# A nanobody against the cell division protein ZapA

Target, ZapA from Gammaproteobacteria (possibly a single domain): MFESLKSLWKKETRPPEDYDEQSRVLAGEIARLEDELQGNPGNGEIQKALMLTYNRALSVYAKSQTHRQEIDSLFVRIDELRNVIRRNI

Starting nanobody: QVQLQESGGGLVQPGGSLRLSCAASGSTSSIIGMGWYRQVPGKERELVATITSGGNTRFADSARGRFTISRGNAKNTVYLQMNNLKPEDTAVYYCWSALRLRGYSSTWGQGTQVTVSS

Modelled complex:
């Protein structure tokens, strides 16, 4: 128990063994950002945040048993967002 | 809320061609990409090809150069043209669609069998 608490306390940005949990967290963040963008489609700060989060999710999902199958959806979403950004510039 | 229906599978000899079709119905305005996966029994489903609403395509290495993917204009239909088919292309081919919904959402068709055998 104490070792588990110390691991969390180290504030590691690379949680070592639970890519499934990391993927769940990232999927939630993506959902929130997609909601925000839908309400304000031209917002560049939301677009940048979402693109960053998509790219982070690519690397984490690749290591996840529960989210590996969603990688192709991520690529499609990245492509769509790039097209939106391109059209609005 | 989106339904996908595949067609065009069948039996073909090595070196032959098949064209798969997938028609989407229902809430199709939510579709941001469509594509094809395939599954050999006992293996995980694997990507074959995708096409986005913006027209960008991606292919698995095994399909690149032999397969093409395209969209129908008014029907939310995707096509997979498969040329120079090999026995290792034998699988159930599933239509797949990515949807603009909260989080990651996708849907699958029922699958169509492609068998390449001499």
């Amino acid at each position: 128990m104490f070792e588990s608490l110390k691991s969390l306390w180290k504030k590691e940005t690379r949680p070592p063994e639970d890519y499934d949990e990391q993927s769940r967290v990232l999927a939630g963040e993506i959902a929130r950002l997609e909601d925000e963008l839908q309400g304000n489609p031209g917002n560049g700060e939301i677009q940048k945040a979402l693109m960053l989060t998509y790219n982070r999710a690519l690397s984490v999902y690749a290591k996840s048993q529960t989210h590996r199958q969603e990688i192709d959806s991520l690529f499609v979403r990245i492509d769509e967002l790039r097209n939106v950004i391109r059209r609005n510039i | 809320q989106v339904q996908l229906q595949e067609s065009g599978g069948g039996l073909v000899q090595p070196g032959g061609s098949l064209r798969l079709s997938c028609a989407a119905s229902g809430s199709t305005s939510s579709i941001i990409g469509m594509g094809w996966y395939r599954q050999v029994p006992g293996k995980e489903r694997e990507l074959v090809a995708t096409i986005t609403s913006g027209g960008n395509t991606r292919f698995a290495d095994s399909a690149r150069g032999r397969f093409t993917i395209s969209r129908g204009n008014a029907k939310n239909t995707v096509y997979l043209q498969m040329n120079n088919l090999k026995p290792e292309d034998t699988a159930v081919y599933y239509c797949w669609s990515a949807l603009r919904l909260r989080g990651y959402s996708s849907t699958w068709g029922q699958g169509t069998q492609v068998t390449v055998s001499s």

Residues were numbered sequentially along each chain, without an antibody numbering scheme. The site was helical, centered on the target stretch from D72 to E80, where hydrophobic F75 and V76 lay among charged side chains. The nanobody met it with all three CDR loops and with framework residues Y37 and L47, both against target D72.

All structures and binding changes came from a model's prediction for each variant, and none was measured. Every substitution was in the nanobody, and each mutant was built from and compared with the running best, initially the starting sequence.

## CDR1 and CDR2

The G33N mutant was predicted to bind more weakly. G33, in CDR1, had only grazed target V76, and with asparagine there the model could not place the nanobody reliably. Glycine takes little room and permits unusual backbone angles, and either property may have mattered.

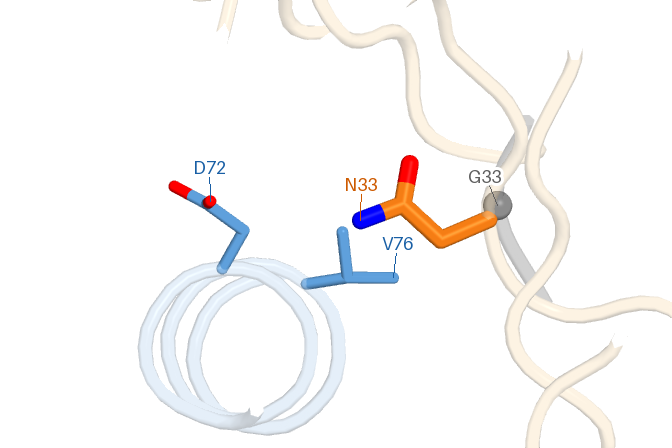
G33N near target D72 and V76, with the mutant laid onto the earlier pose, the old side chain in gray, the new one in orange and target residues in blue. Here and below, any dashes link polar atoms that lie close in one sampled model; some don't hold up in repeat predictions, and the text doesn't count them.

G54P with R58L, both in CDR2, reduced predicted binding. Nanobody G54 had lain at the fringe of target E80 and N83, while R58 had rested against target F75. The mutant had no dependable pose. Proline may have strained the loop, or leucine may have lacked arginine's reach and charge.

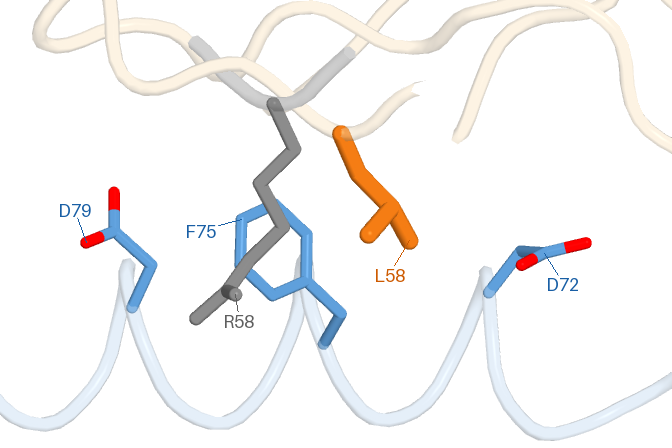
R58L with target D72, F75 and D79.

The mutant carrying I32P and N56P was expected to be a weaker binder. In CDR1, I32 had packed against target V76 and R77; in CDR2, N56 had hydrogen-bonded to target D79. Proline restricts the backbone and cannot donate a hydrogen bond, so either loop could have suffered, but the binding mode was too uncertain to tell.

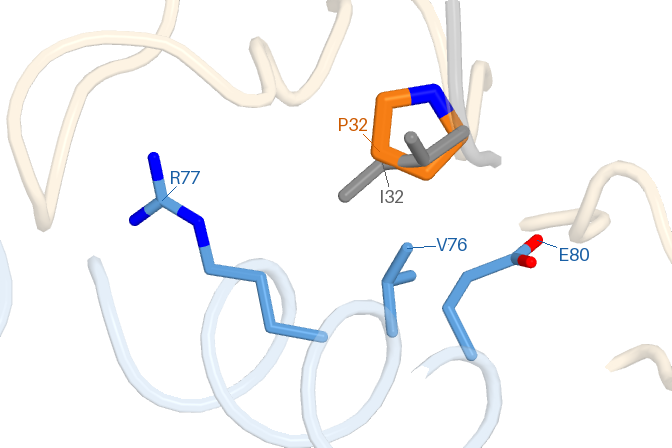
I32P with target V76, R77 and E80.

## CDR3 and the neighboring loops

L99Q and G103L, both in CDR3, left predicted binding essentially unchanged, and the starting sequence remained the running best. Q99 kept the hydrogen bond that L99 had made to target R77, a backbone interaction that needs no particular side chain. G103 had brushed target A27, A31, E34 and R77, whereas L103 found no stable partner.

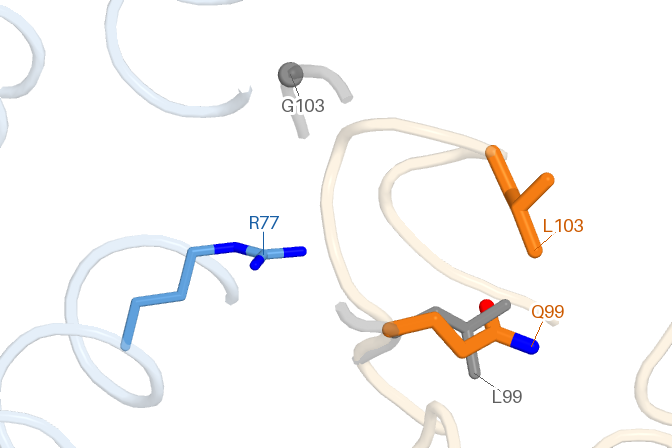
G103L and L99Q near target R77, with the old binder laid onto the new pose.

Predicted binding fell with G33H and S106E. The small G33 beside target V76 became a ring, and S106 of CDR3, previously just within reach of target E70, became acidic. No reliable complex emerged. Crowding at position 33 and repulsion between the glutamates were both plausible.

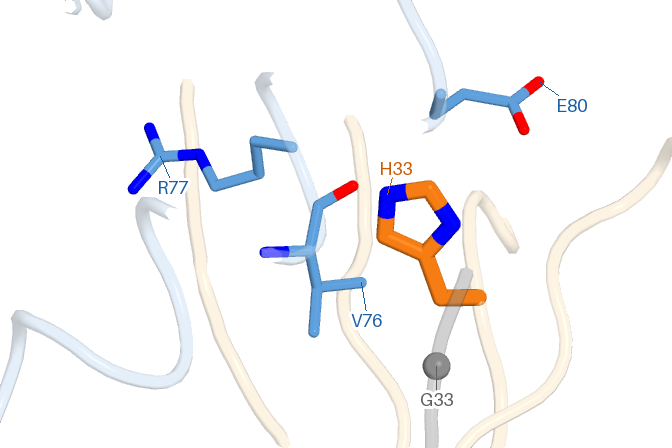
G33H with target V76, R77 and E80.

G33S combined with Y104S was predicted to bind more weakly. Y104 of CDR3 had lain against target I30, Y54, Y61, E70, L74 and R77, a surface that serine is far too small to cover. However, the pose became uncertain and G33 had changed too, so the loss could not be assigned to the missing ring.

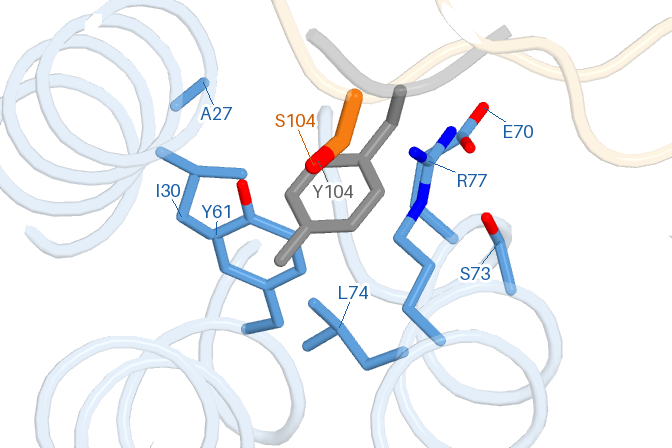
Y104S with target A27, I30, Y61, E70, S73, L74 and R77.

Pairing G33Y with L101A also gave a weaker predicted binder. L101 of CDR3 had made only glancing contact with target E34 and R77, and the mutant could not be docked with confidence. A bulky tyrosine in place of the glycine beside target V76 seemed the likelier cause, given the result for G33N alone.

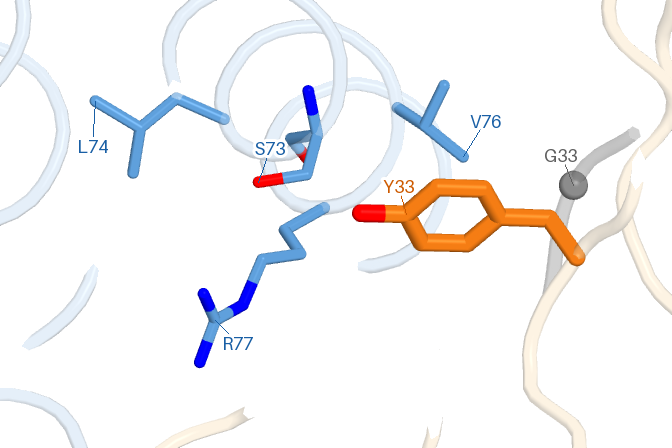
G33Y with target S73, L74, V76 and R77.

With N56W and G103Y, predicted binding stayed about level, and neither substitution was kept. N56 had packed against and hydrogen-bonded to target D79; tryptophan made both kinds of contact with N83, one helical turn along. Y103, like leucine before it, made no lasting contact. Both positions appeared to accept large side chains without a net gain.

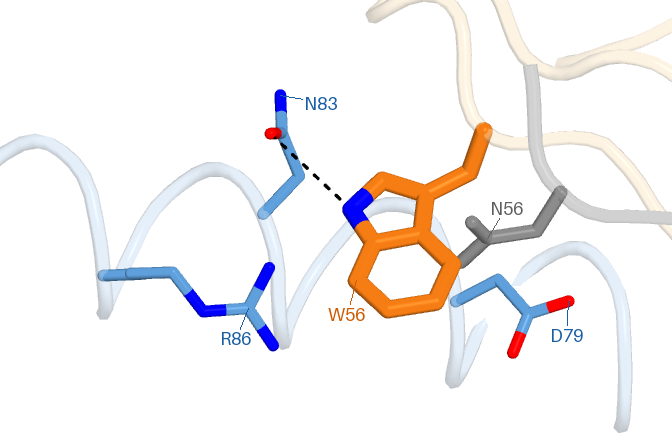
N56W with target D79, N83 and R86.

## CDR3 opposite S73 and V76

W96F reduced predicted binding. This CDR3 tryptophan had covered target D72, S73 and V76, and phenylalanine left no trustworthy pose. As the only substitution, it suggested that an aromatic ring was not enough: the larger indole, or its polar NH, probably helped to seat the nanobody.

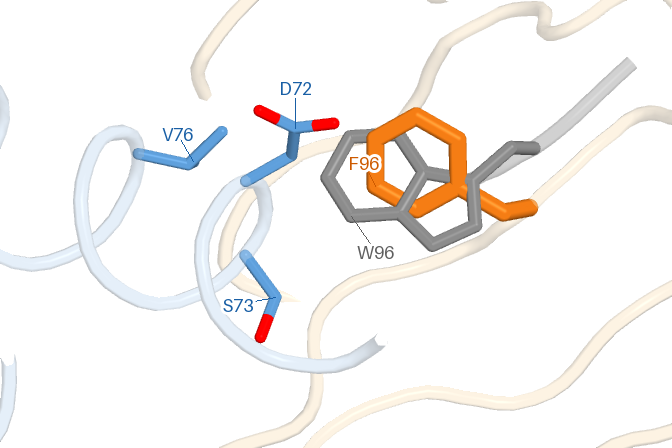
W96F with target D72, S73 and V76.

The A98L mutant was predicted to bind more tightly and became the running best. Alanine had reached only target V76, while leucine packed against S73, V76 and R77, presumably filling spare room along the helix.

The pose shifted as well. Nanobody L101 gained a backbone hydrogen bond to target Q38, and Y104 now packed on target E34 and hydrogen-bonded to E80. Lost were the packing of W96 on target D72, the L99 backbone bond to target R77 and a salt bridge from R102 to target D35. Those starting contacts were evidently dispensable in the new pose.

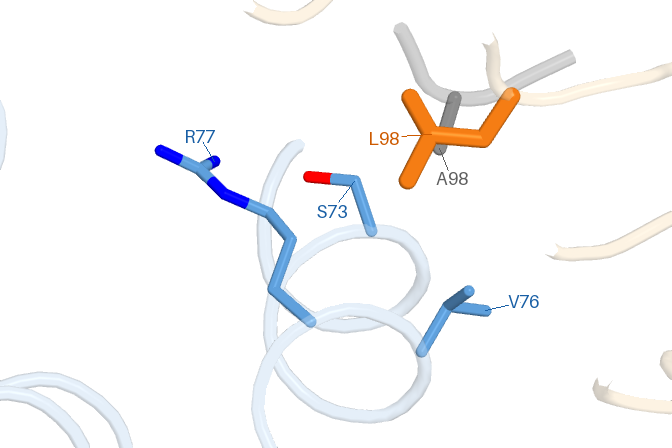
A98L with target S73, V76 and R77.

G33N with L98H was expected to be a much weaker binder. Histidine put a polar ring where leucine had packed on target S73, V76 and R77, and the model found no convincing arrangement. Because asparagine in place of G33, beside target V76, had already been unfavorable alone, histidine's share was unclear.

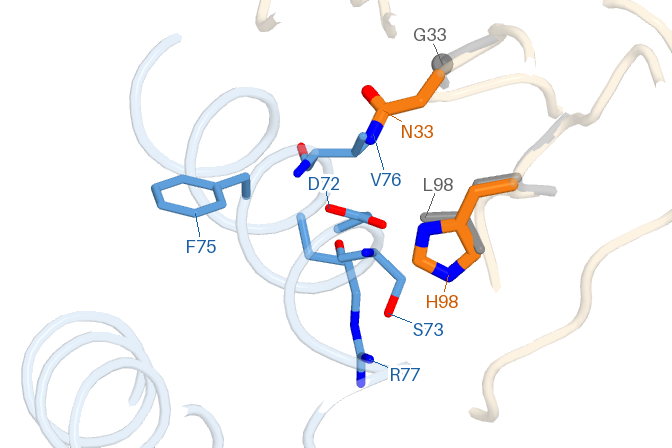
L98H and G33N with target D72, S73, F75, V76 and R77, the mutant laid onto the earlier pose.

S53R and L98F together improved predicted binding, and both were carried forward. S53 of CDR2 had hydrogen-bonded to target E80 at the start but had no steady partner in the shifted pose. The longer, positively charged arginine formed a salt bridge with E80. F98 met the same target residues as leucine, S73, V76 and R77, with a broader, flatter surface. Either substitution could have supplied the gain, which came despite losing the hydrogen bonds from L101 to target Q38 and from Y104 to target E80.

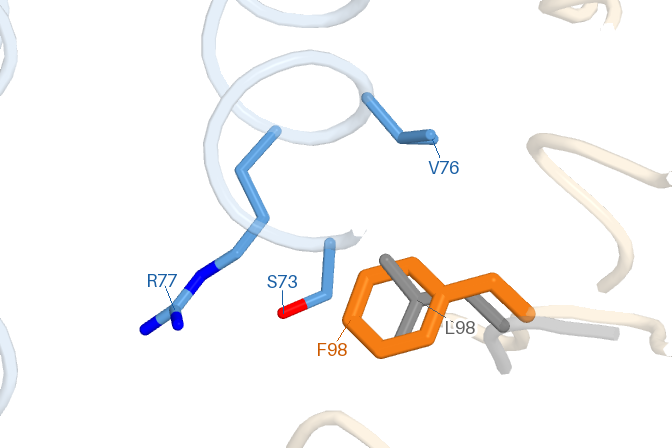
L98F with target S73, V76 and R77.

## The loops facing E34, D79 and E80

The mutant with R53S and Y104F was predicted to bind more weakly. Returning to serine reduced the salt bridge with target E80 to a marginal contact, while F104 packed on target E34 and R77 as tyrosine had. A salt bridge present in the running best, from nanobody R58 to target D72, also disappeared. The lost charge pairs offered the simplest explanation, although removing the tyrosine hydroxyl may have contributed.

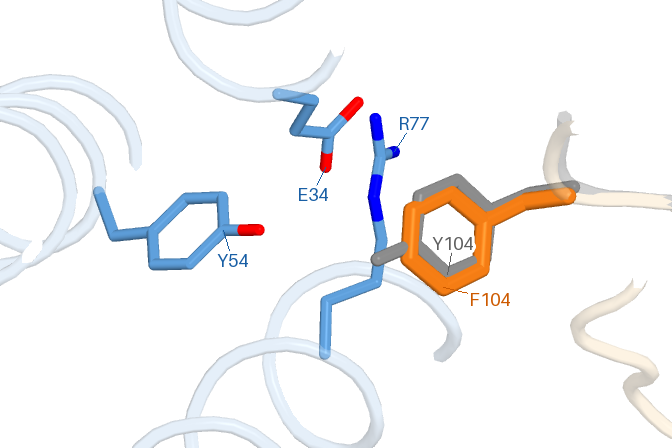
Y104F with target E34, Y54 and R77.

L101V made no appreciable difference to predicted binding and was not retained. Leucine had only skimmed target Q38, and the shorter valine had no consistent contact, suggesting that this side chain contributed little to the interface.

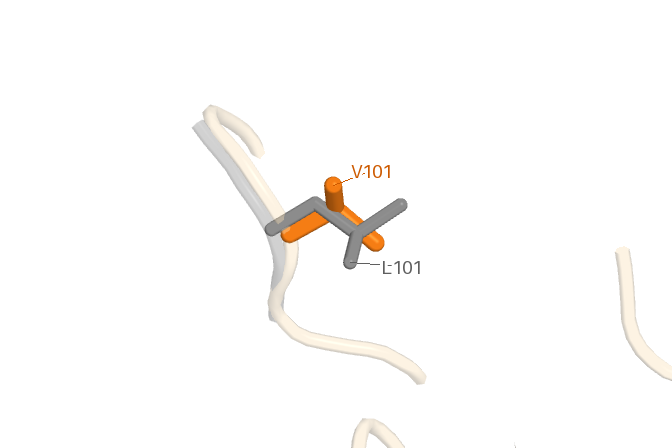
L101V, with no target residue close enough to be drawn.

I32V with G54S was expected to be a stronger binder and became the running best. V32 preserved the packing of isoleucine against target V76 and E80 with one less carbon. Nanobody G54 had been loosely adjacent to target D79 and N83, and serine added a hydrogen bond to D79, as suits a small hydroxyl beside a carboxylate. Framework E44 also gained a hydrogen bond to target Q69. The new polar contacts plausibly helped, though neither substitution was tested alone.

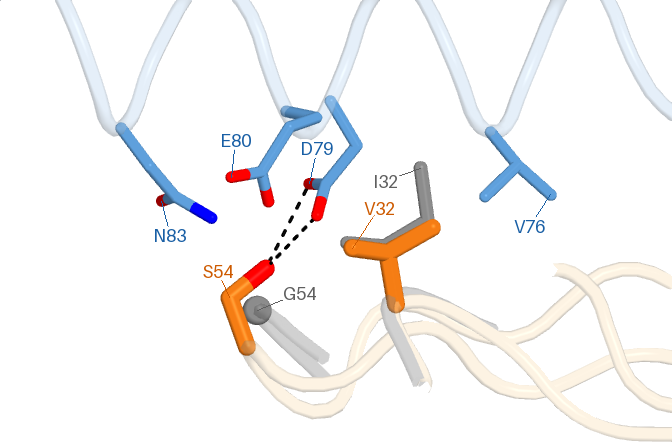
I32V and G54S with target V76, D79, E80 and N83.

Predicted binding dropped sharply with T52R and L101N. In CDR2, T52 had packed on target V76 and D79 and hydrogen-bonded to D79. Arginine kept the packing, extended it to F75 and formed a salt bridge with D79, while nanobody T50 gained contact with target D72. N101 lost leucine's faint contact with target Q38.

Elsewhere, W96 came off target V76, and R100 of CDR3 stopped packing on target E80. The long arginine may have displaced CDR3 from the helix, although an effect of N101 on the loop could not be excluded. A new salt bridge was no guarantee of a better prediction.

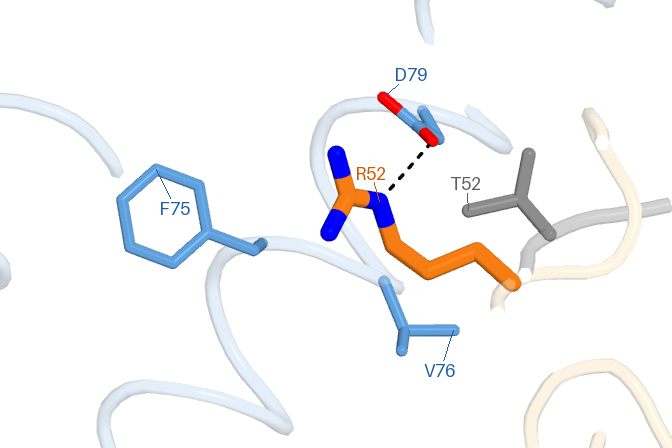
T52R with target F75, V76 and D79.

The L101P and Y104F mutant was predicted to bind far more weakly. L101 had hardly engaged target Q38, Y104 had packed on target E34 and R77, and no credible pose remained. Since phenylalanine had preserved that packing earlier, distortion of CDR3 by proline was a reasonable suspect. Still, both mutants containing Y104F had lost ground, so the hydroxyl could also have mattered.

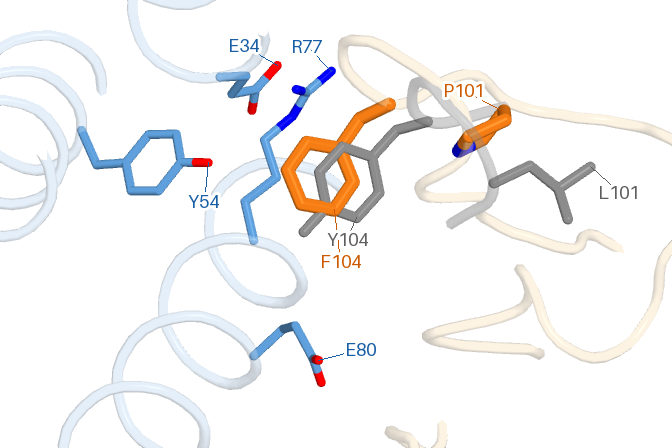
Y104F and L101P with target E34, Y54, R77 and E80.

## The interface as a whole

The overall best design carried I32V, S53R, G54S and A98F. It was expected to be a much stronger binder than the starting nanobody, and its interface was modelled with confidence.

Final nanobody: QVQLQESGGGLVQPGGSLRLSCAASGSTSSIVGMGWYRQVPGKERELVATITRSGNTRFADSARGRFTISRGNAKNTVYLQMNNLKPEDTAVYYCWSFLRLRGYSSTWGQGTQVTVSS

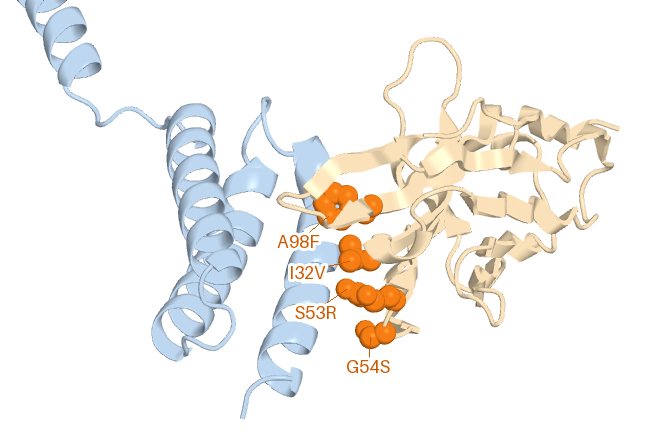
The whole final complex, with the target in pale blue, the nanobody in pale orange and side chains that differ from the start as orange spheres.

The predictions favored close packing around target S73, V76 and R77. That meant tryptophan at nanobody position 96 and a large hydrophobic residue at 98, leucine or, alongside R53, phenylalanine. V32 and T52 completed the cover over target V76, and Y104 lay against target E34 and R77.

Around this center, the favored design answered the target's charges with polar partners. Nanobody R53 and R100 formed salt bridges with target E80, and the small hydroxyl residues T52 and S54 hydrogen-bonded to target D79. Nanobody R58 rested on target F75, framework Y37 and L47 met target D72, and E44 paired with target R68 and Q69.

The predictions argued against replacing G33 or shrinking W96 to phenylalanine. With less certainty, because the substitutions came in pairs, they also disfavored prolines in the loops, arginine at 52, histidine at 98 and changes to Y104. Nanobody positions 56, 99, 101 and 103 tolerated some substitutions, but showed no predicted gain.